# A minibinder against a Thermococci calcineurin-like phosphoesterase domain-containing protein

Target sequence: MVYVAVLANINGNLPALAKALEKIEALKEEGYEIEKYYVLGNIVGLFPYPKEVLDALDDLIRNNTVKVIRGEFDQVIAESDPHAEGPDYIDKVEYPDYIKKALKYTWEALGHEGREFIRDLPIYLVDKIGKNDIFGVYGSPLNPFGGVVLPDQPTSYYEAIMRPVKDYEILFVASPKYPVNAMTRYGRVICPGSIGYPPGKNHKATFALVDVDTLHTKFIEVDYDDEKKLIEEKIKKEGLPEELIKILYHGKV

Starting binder, 63 residues: MMRRLSEEEIQEVIRKYGDDSKVALFAWVNRYDGDKEDGQEVMRRLYRNMTEEERRELEELLR

Predicted complex (target, then binder):
């Protein structure tokens, strides 16, 4: 059976991303075929491996068909002139201090080349799965960065979200951060969950596989608990806010 | 290259049309991806699927 792999909310969490990619390789050895990858934002922002995530993503792109779009935090990075004086413009963004500190770290760690890579990414995903037209966005169609699509809502909620893009068969979103697979009269609304920023009690990296023929969607969970101590140590070593450690272990501040 | 609407202008379009707004989506795509081939294809598709009233509104906004 042939699938599209859909990943979102990596948020600079290389260890979580690496475990998810290892799981995909194991599934390929079990007879799964991955036609292409969709990577919804955030690619970077929060966790302290932004450059390493871009390197892993670049390797993925070199070896596969991959489409990547920006998320909300990626957009903050992209607003920087590549020859800008530094990340101080981030102080003006309306975020909690721990997010601003994490974004400034990300800005510095990416360097000019990494920031340019982020700036070149599109905002909207456009593609096909089989004969099905695909639209994707981090937030929501009419609010691409700040839009929030809630999980676990009635069908009529997702119909309203889907309505601006009802000419497409699938809408992918990242803003729910939890798995969503809602069938509406206009098409499907799908969120793959989160790789690097899984909310809730289980705190497992989650991605989706979408069957290219049936559109049946599987959500795959991957444990990366053995890596969390190393991530915590990196956060402390870099002087990053303790709120990131709370998110790492509890999925929230 | 088409005029890029400001975020404020796009929010006014959303207030007018609500969640059924092809005009607002066109404006967002133009603002961020209007110089990219995929973005231009989305805009052409949206325009073809607009009513005459929506097209007129969009054309006036882009003046």
């Amino acid at each position: 059976m042939v699938y599209v792999a859909v990943l979102a909310n990596i948020n600079g969490n290389l260890p979580a991303l690496a475990k998810a990619l290892e799981k995909i390789e194991a599934l390929k050895e079990e007879g799964y075929e991955i036609e292409k990858y969709y990577v919804l934002g955030n690619i970077v922002g929060l966790f302290p491996y932004p450059k390493e995530v871009l390197d892993a993503l670049d390797d993925l792109i070199r070896n596969n068909t991959v489409k990547v779009i920006r998320g909300e935090f990626d957009q903050v990075i992209a607003e920087s002139d590549p020859h800008a004086e530094g990340p101080d413009y981030i102080d003006k963004v309306e975020y909690p201090d721990y997010i601003k500190k994490a974004l400034k770290y990300t800005w510095e760690a990416l360097g000019h080349e990494g920031r340019e890579f982020i700036r070149d990414l599109p905002i909207y995903l456009v593609d096909k799965i089989g004969k099905n037209d695909i639209f994707g966005v981090y937030g929501s169609p009419l609010n691409p960065f700040g839009g929030v699509v809630l999980p676990d809502q009635p069908t009529s909620y997702y119909e309203a979200i889907m309505r601006p893009v009802k000419d497409y068969e699938i809408l992918f979103v990242a803003s729910p951060k939890y798995p969503v697979n809602a069938m509406t009269r206009y098409g499907r609304v799908i969120c793959p969950g989160s790789i690097g920023y899984p909310p809730g009690k289980n705190h497992k990296a989650t991605f989706a596989l979408v069957d290219v023929d049936t559109l049946h969607t599987k959500f795959i969970e991957v444990d990366y608990d053995d890596e969390k101590k190393l991530i915590e140590e990196k956060i402390k070593k870099e002087g990053l806010p303790e709120e990131l450690i709370k998110i790492l272990y509890h999925g929230k501040v | 290259m088409m005029r890029r609407l400001s975020e404020e202008e796009i929010q006014e379009v959303i207030r007018k049309y609500g969640d059924d707004s092809k005009v607002a989506l066109f404006a967002w795509v133009n603002r961020y991806d209007g110089d990219k081939e995929d973005g231009q294809e989305v805009m052409r598709r949206l325009y073809r699927n607009m009513t005459e009233e929506e097209r007129r509104e969009l054309e006036e906004l882009l003046r």

The site on this phosphoesterase domain-containing protein combined a largely nonpolar patch (target Tyr124, Val126, Phe135 and Leu142) with charged residues, including Lys67, Asp133, Arg163 and Asp167. The binder met it mainly through its second and third helices and nearby loops. Every structure and binding outcome here was computed, and none was measured. Each candidate was compared with the parent sequence, the best design up to that point.

## The binder's N-terminus and first connecting loop

The Asp19Gly candidate was expected to be a much weaker binder than the parent sequence. Binder Asp19, in the loop before helix 2, had only grazed target Leu142 and Pro164, yet with glycine the complex could not be placed reliably. Such light contacts do not explain the loss, though glycine may have made the loop too flexible.

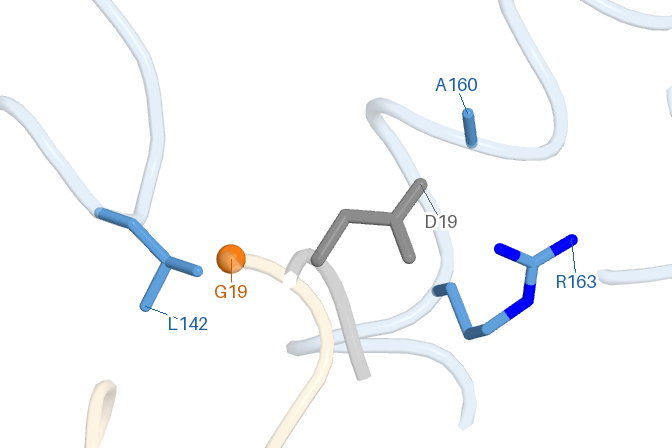
Asp19Gly overlaid on the parent pose near target Leu142, Ala160 and Arg163, with the old side chain in gray, the new residue in orange and target residues in blue. Each close-up shows one of several predicted models, with close polar atoms joined by dashes; a bond that most other predictions lack is treated as absent in the text.

Leu5Pro was also expected to give a far weaker binder. Leu5, in the binder's N-terminal loop, had no persistent contact with the target, but the proline version had no dependable binding pose. Proline restricts the backbone and lacks an amide hydrogen, so it may have disturbed the binder's own fold.

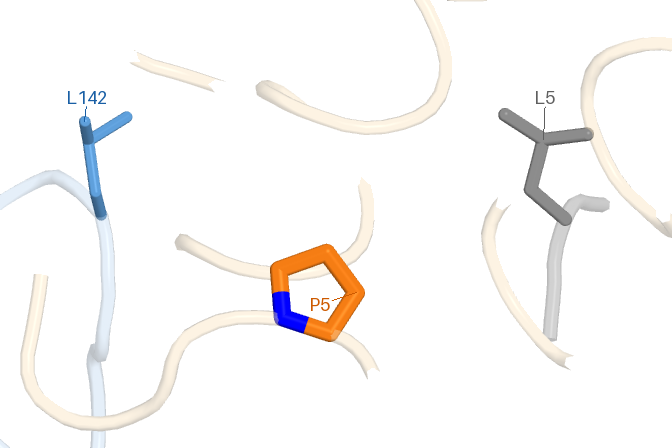
Leu5Pro overlaid on the parent pose, with target Leu142.

With Met2Leu, predicted binding was essentially unchanged. Neither side chain made lasting contact with the target from this loop position, so the exchange of similar nonpolar residues probably mattered little.

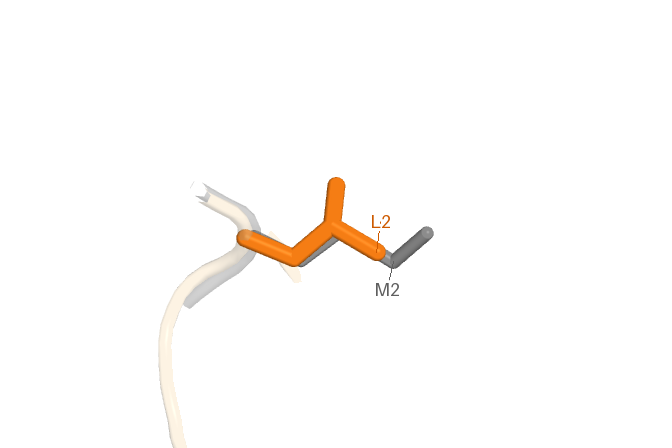
Met2Leu, with no target residue near enough to be drawn.

Asp20Glu was expected to bind about as well as the parent sequence. The binder's loop aspartate had rested against target Arg163, and the longer glutamate kept that contact and added a salt bridge. Meanwhile, binder Leu25 lost contact with target Tyr124, which may have offset any benefit.

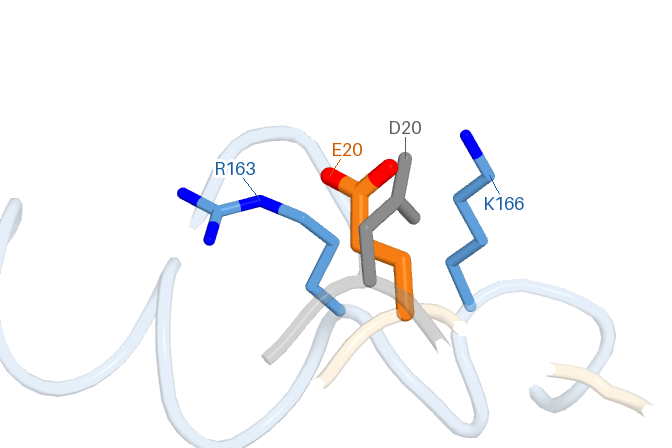
Asp20Glu beside target Arg163 and Lys166.

## Around target Tyr124 and Arg163

Asp33Gly made for a much weaker expected binder. From the loop after helix 2, binder Asp33 had packed against target Pro122 and Ile123 and hydrogen-bonded to the backbone of Ile123 and Tyr124. Glycine only brushed the latter pair. Binder Leu25 and Trp28 also lost Tyr124, and Lys36 lost Pro122, suggesting that the aspartate had anchored a wider stretch of interface.

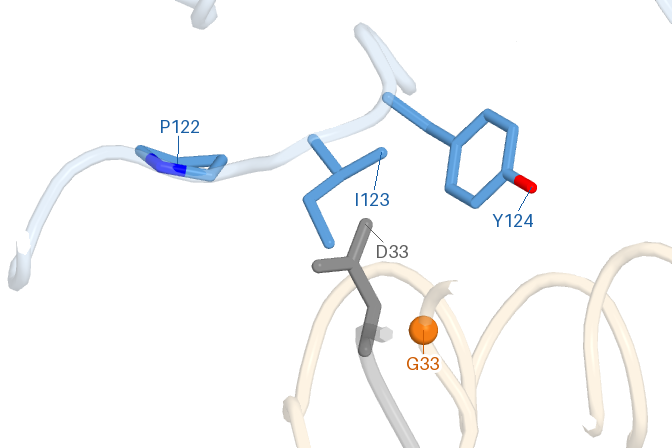
Asp33Gly with target Pro122, Ile123 and Tyr124.

For Leu25Val, expected binding stayed about level. Leucine on binder helix 2 had contacted target Tyr124, Phe135, Leu142 and Pro164. The smaller valine kept Phe135 and traded the others for Pro141 and Val165, so this nonpolar patch apparently accommodated either side chain.

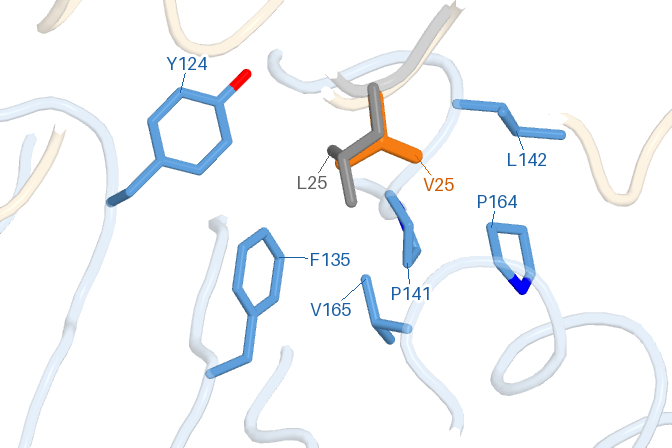
Leu25Val among target Tyr124, Phe135, Pro141, Leu142, Pro164 and Val165.

The Asp20Gln candidate was expected to be a weaker binder. Glutamine still lay against target Arg163, as aspartate had, but carried no charge. Since the similarly sized glutamate had been tolerated, the likely cause was lost attraction to the positive arginine.

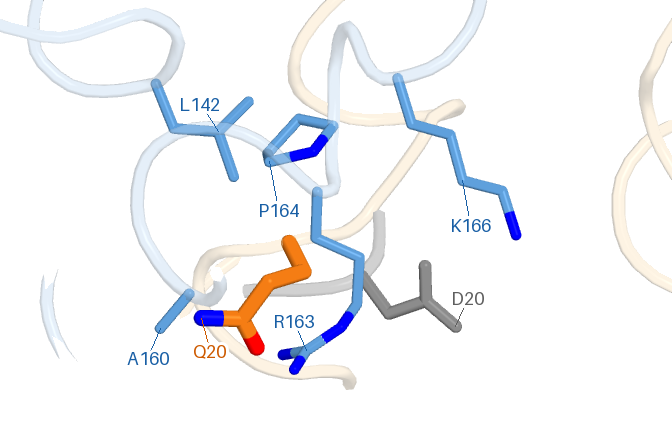
Asp20Gln near target Leu142, Arg163, Pro164 and Lys166.

## Helices 2 and 3 across the site

Val42Ile was expected to be a stronger binder and became the parent sequence. Valine on binder helix 3 had packed against target Val126 and Phe135, and isoleucine, one methylene larger, reached Tyr124 as well. Binder Asp38 gained a hydrogen bond to the backbone of target Val126, and Glu41 came to rest against that same residue. Fuller nonpolar packing may have seated the helix better.

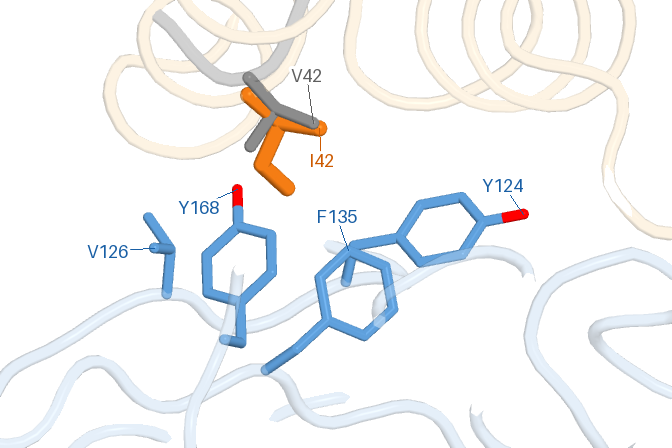
Val42Ile with target Tyr124, Val126, Phe135 and Tyr168.

A much weaker binder was expected from Arg45Phe. Arginine on binder helix 3 had formed a salt bridge with target Asp133 and a hydrogen bond to the Asp167 backbone. Phenylalanine kept the packing against Asp167 and Tyr168 but could make neither polar interaction. Binder Asp38 and Asn49 also lost their hydrogen bonds, to Val126 and Asp167 respectively. A new salt bridge from binder Lys22 to Asp167 apparently could not make up for a nonpolar ring in this acidic region.

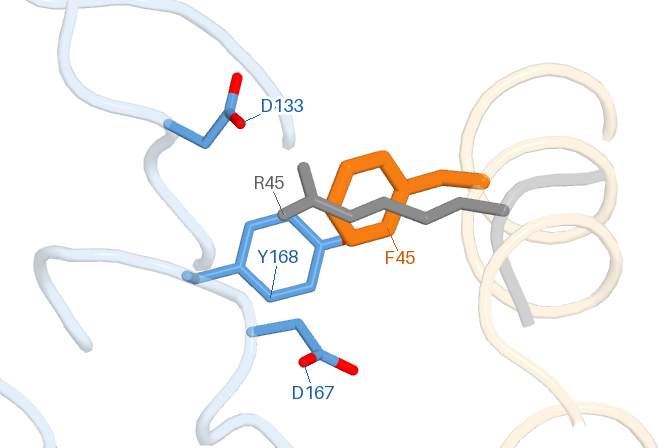
Arg45Phe facing target Asp133, Asp167 and Tyr168.

Trp28Tyr left predicted binding much as it was. On binder helix 2, tyrosine preserved the tryptophan's packing against target Tyr124, Leu142 and Pro144, but not its hydrogen bond to the Leu142 backbone. Aromatic coverage therefore seemed more important than that bond.

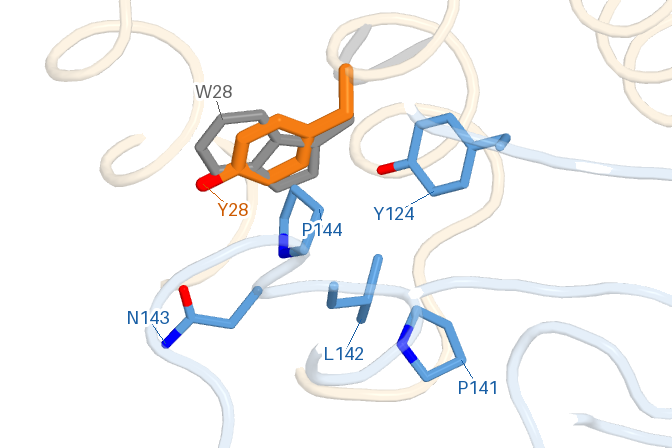
Trp28Tyr with target Tyr124 and the loop from Pro141 to Pro144.

The Arg45Lys candidate was expected to bind more weakly than the parent sequence. Lysine retained the salt bridge to target Asp133, the hydrogen bond to the Asp167 backbone and the packing against Asp167 and Tyr168, so the contacts alone did not explain the decline. Arginine's broad, flat guanidinium group may bridge these partners better than a single amino group can.

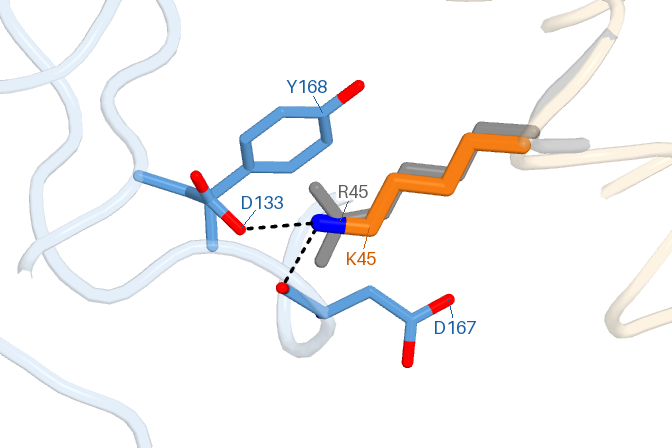
Arg45Lys facing target Asp133, Asp167 and Tyr168.

Val29Tyr was expected to be a far weaker binder. Valine on binder helix 2 had sat against target Tyr124, whereas tyrosine left the binding pose unresolved. The large ring probably did not fit the space that valine had occupied.

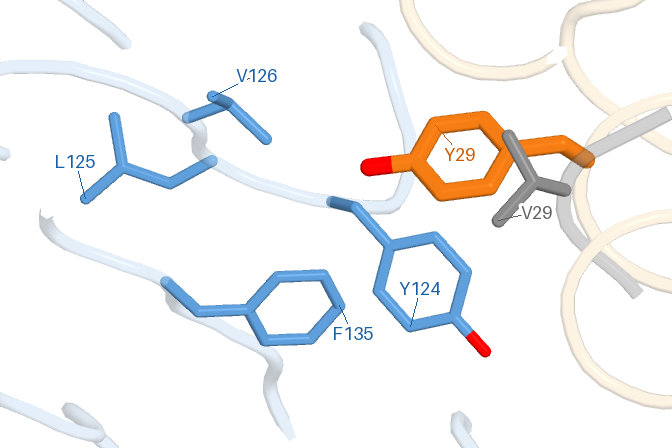
Val29Tyr overlaid on the parent pose, with target Tyr124, Leu125, Val126 and Phe135.

Asn30Val gave a candidate expected to be a stronger binder, and it was carried forward with Val42Ile as the parent sequence. Neither asparagine nor valine at this helix 2 position made steady contact with the target. Elsewhere, binder Asp20 gained packing against target Pro164, and Tyr32 against Gln75. The benefit was presumably indirect, perhaps through a change in how the binder's helices packed together.

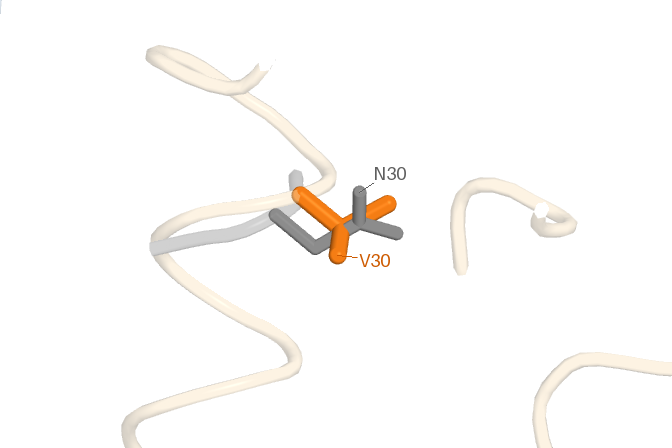
Asn30Val, with no target residue near enough to be drawn.

## The polar rim

Expected binding held steady with Asp19Glu. In this parent sequence, the binder's loop aspartate lightly touched target Leu142, Arg163 and Pro164, and glutamate grazed only Leu142 and Pro164. Set beside the glycine result, this suggested that negative charge or a less flexible backbone mattered more than side-chain length.

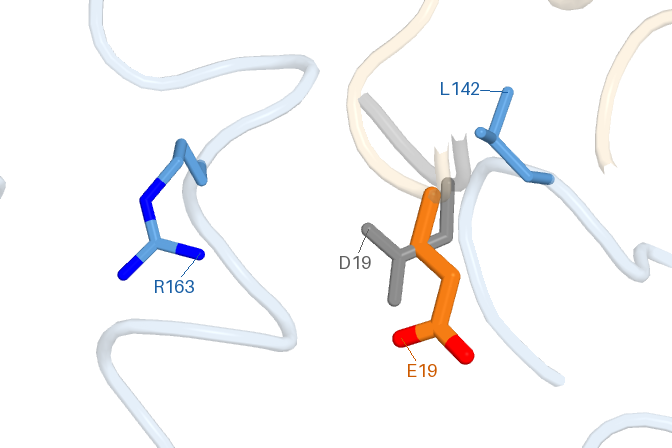
Asp19Glu near target Leu142 and Arg163.

Asn49Lys was expected to be neither a stronger nor a weaker binder. Asparagine on binder helix 3 had hydrogen-bonded to target Asp167. Lysine lay against that residue without forming a salt bridge, and binder Arg45 lost its packing there. An opposite charge nearby thus brought no apparent advantage.

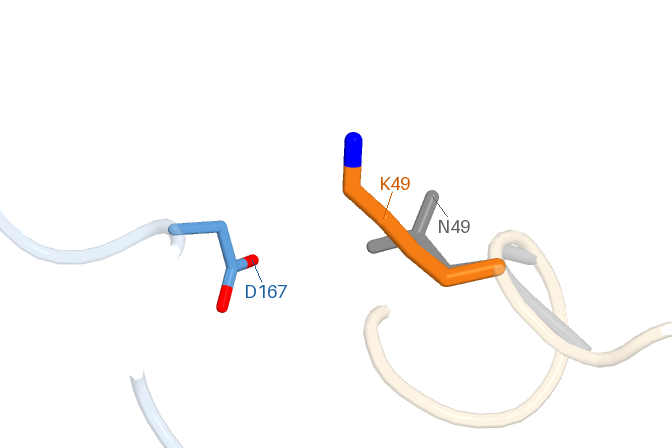
Asn49Lys beside target Asp167.

## What the target favors

The best design carried Asn30Val/Val42Ile. It was expected to be a much stronger binder than the starting design, and its interface was predicted with confidence.

Final binder: MMRRLSEEEIQEVIRKYGDDSKVALFAWVVRYDGDKEDGQEIMRRLYRNMTEEERRELEELLR

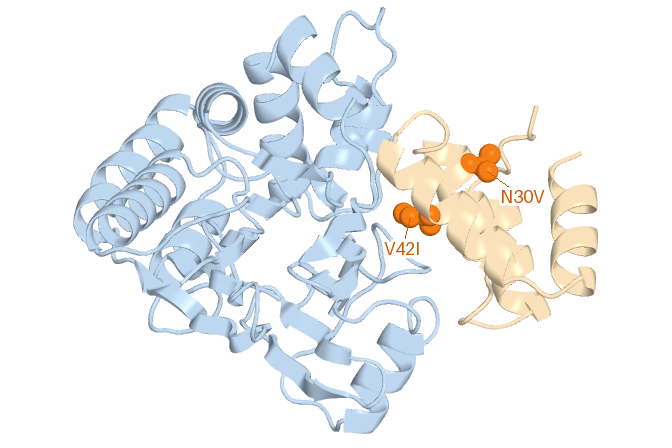
The final complex, with the target in pale blue, the binder in pale orange and the side chains at positions 30 and 42 as orange spheres.

The predictions favored closely fitted nonpolar side chains over target Tyr124, Val126, Phe135 and Leu142. On the binder, that meant isoleucine over valine at 42, leucine or valine at 25, tryptophan or tyrosine at 28, and a compact valine at 29. Away from direct contact, valine was preferred to asparagine at 30.

Around that core, they favored Asp33 against the backbone of target Ile123 and Tyr124, Arg45 between target Asp133 and Asp167, and an acidic residue at 20 beside target Arg163. Binder Ile14 on target Leu142, Tyr32 on Gln75, Ile123 and Phe145, and Asp38 paired with Lys67 also formed part of the modelled interface, although none was varied. Conservative exchanges at binder positions 2 and 19, and lysine at 49, made little predicted difference.

The predictions argued against glycine at binder positions 19 and 33, proline at 5, a bulky ring at 29, a neutral glutamine at 20, and replacing Arg45 with phenylalanine or even lysine.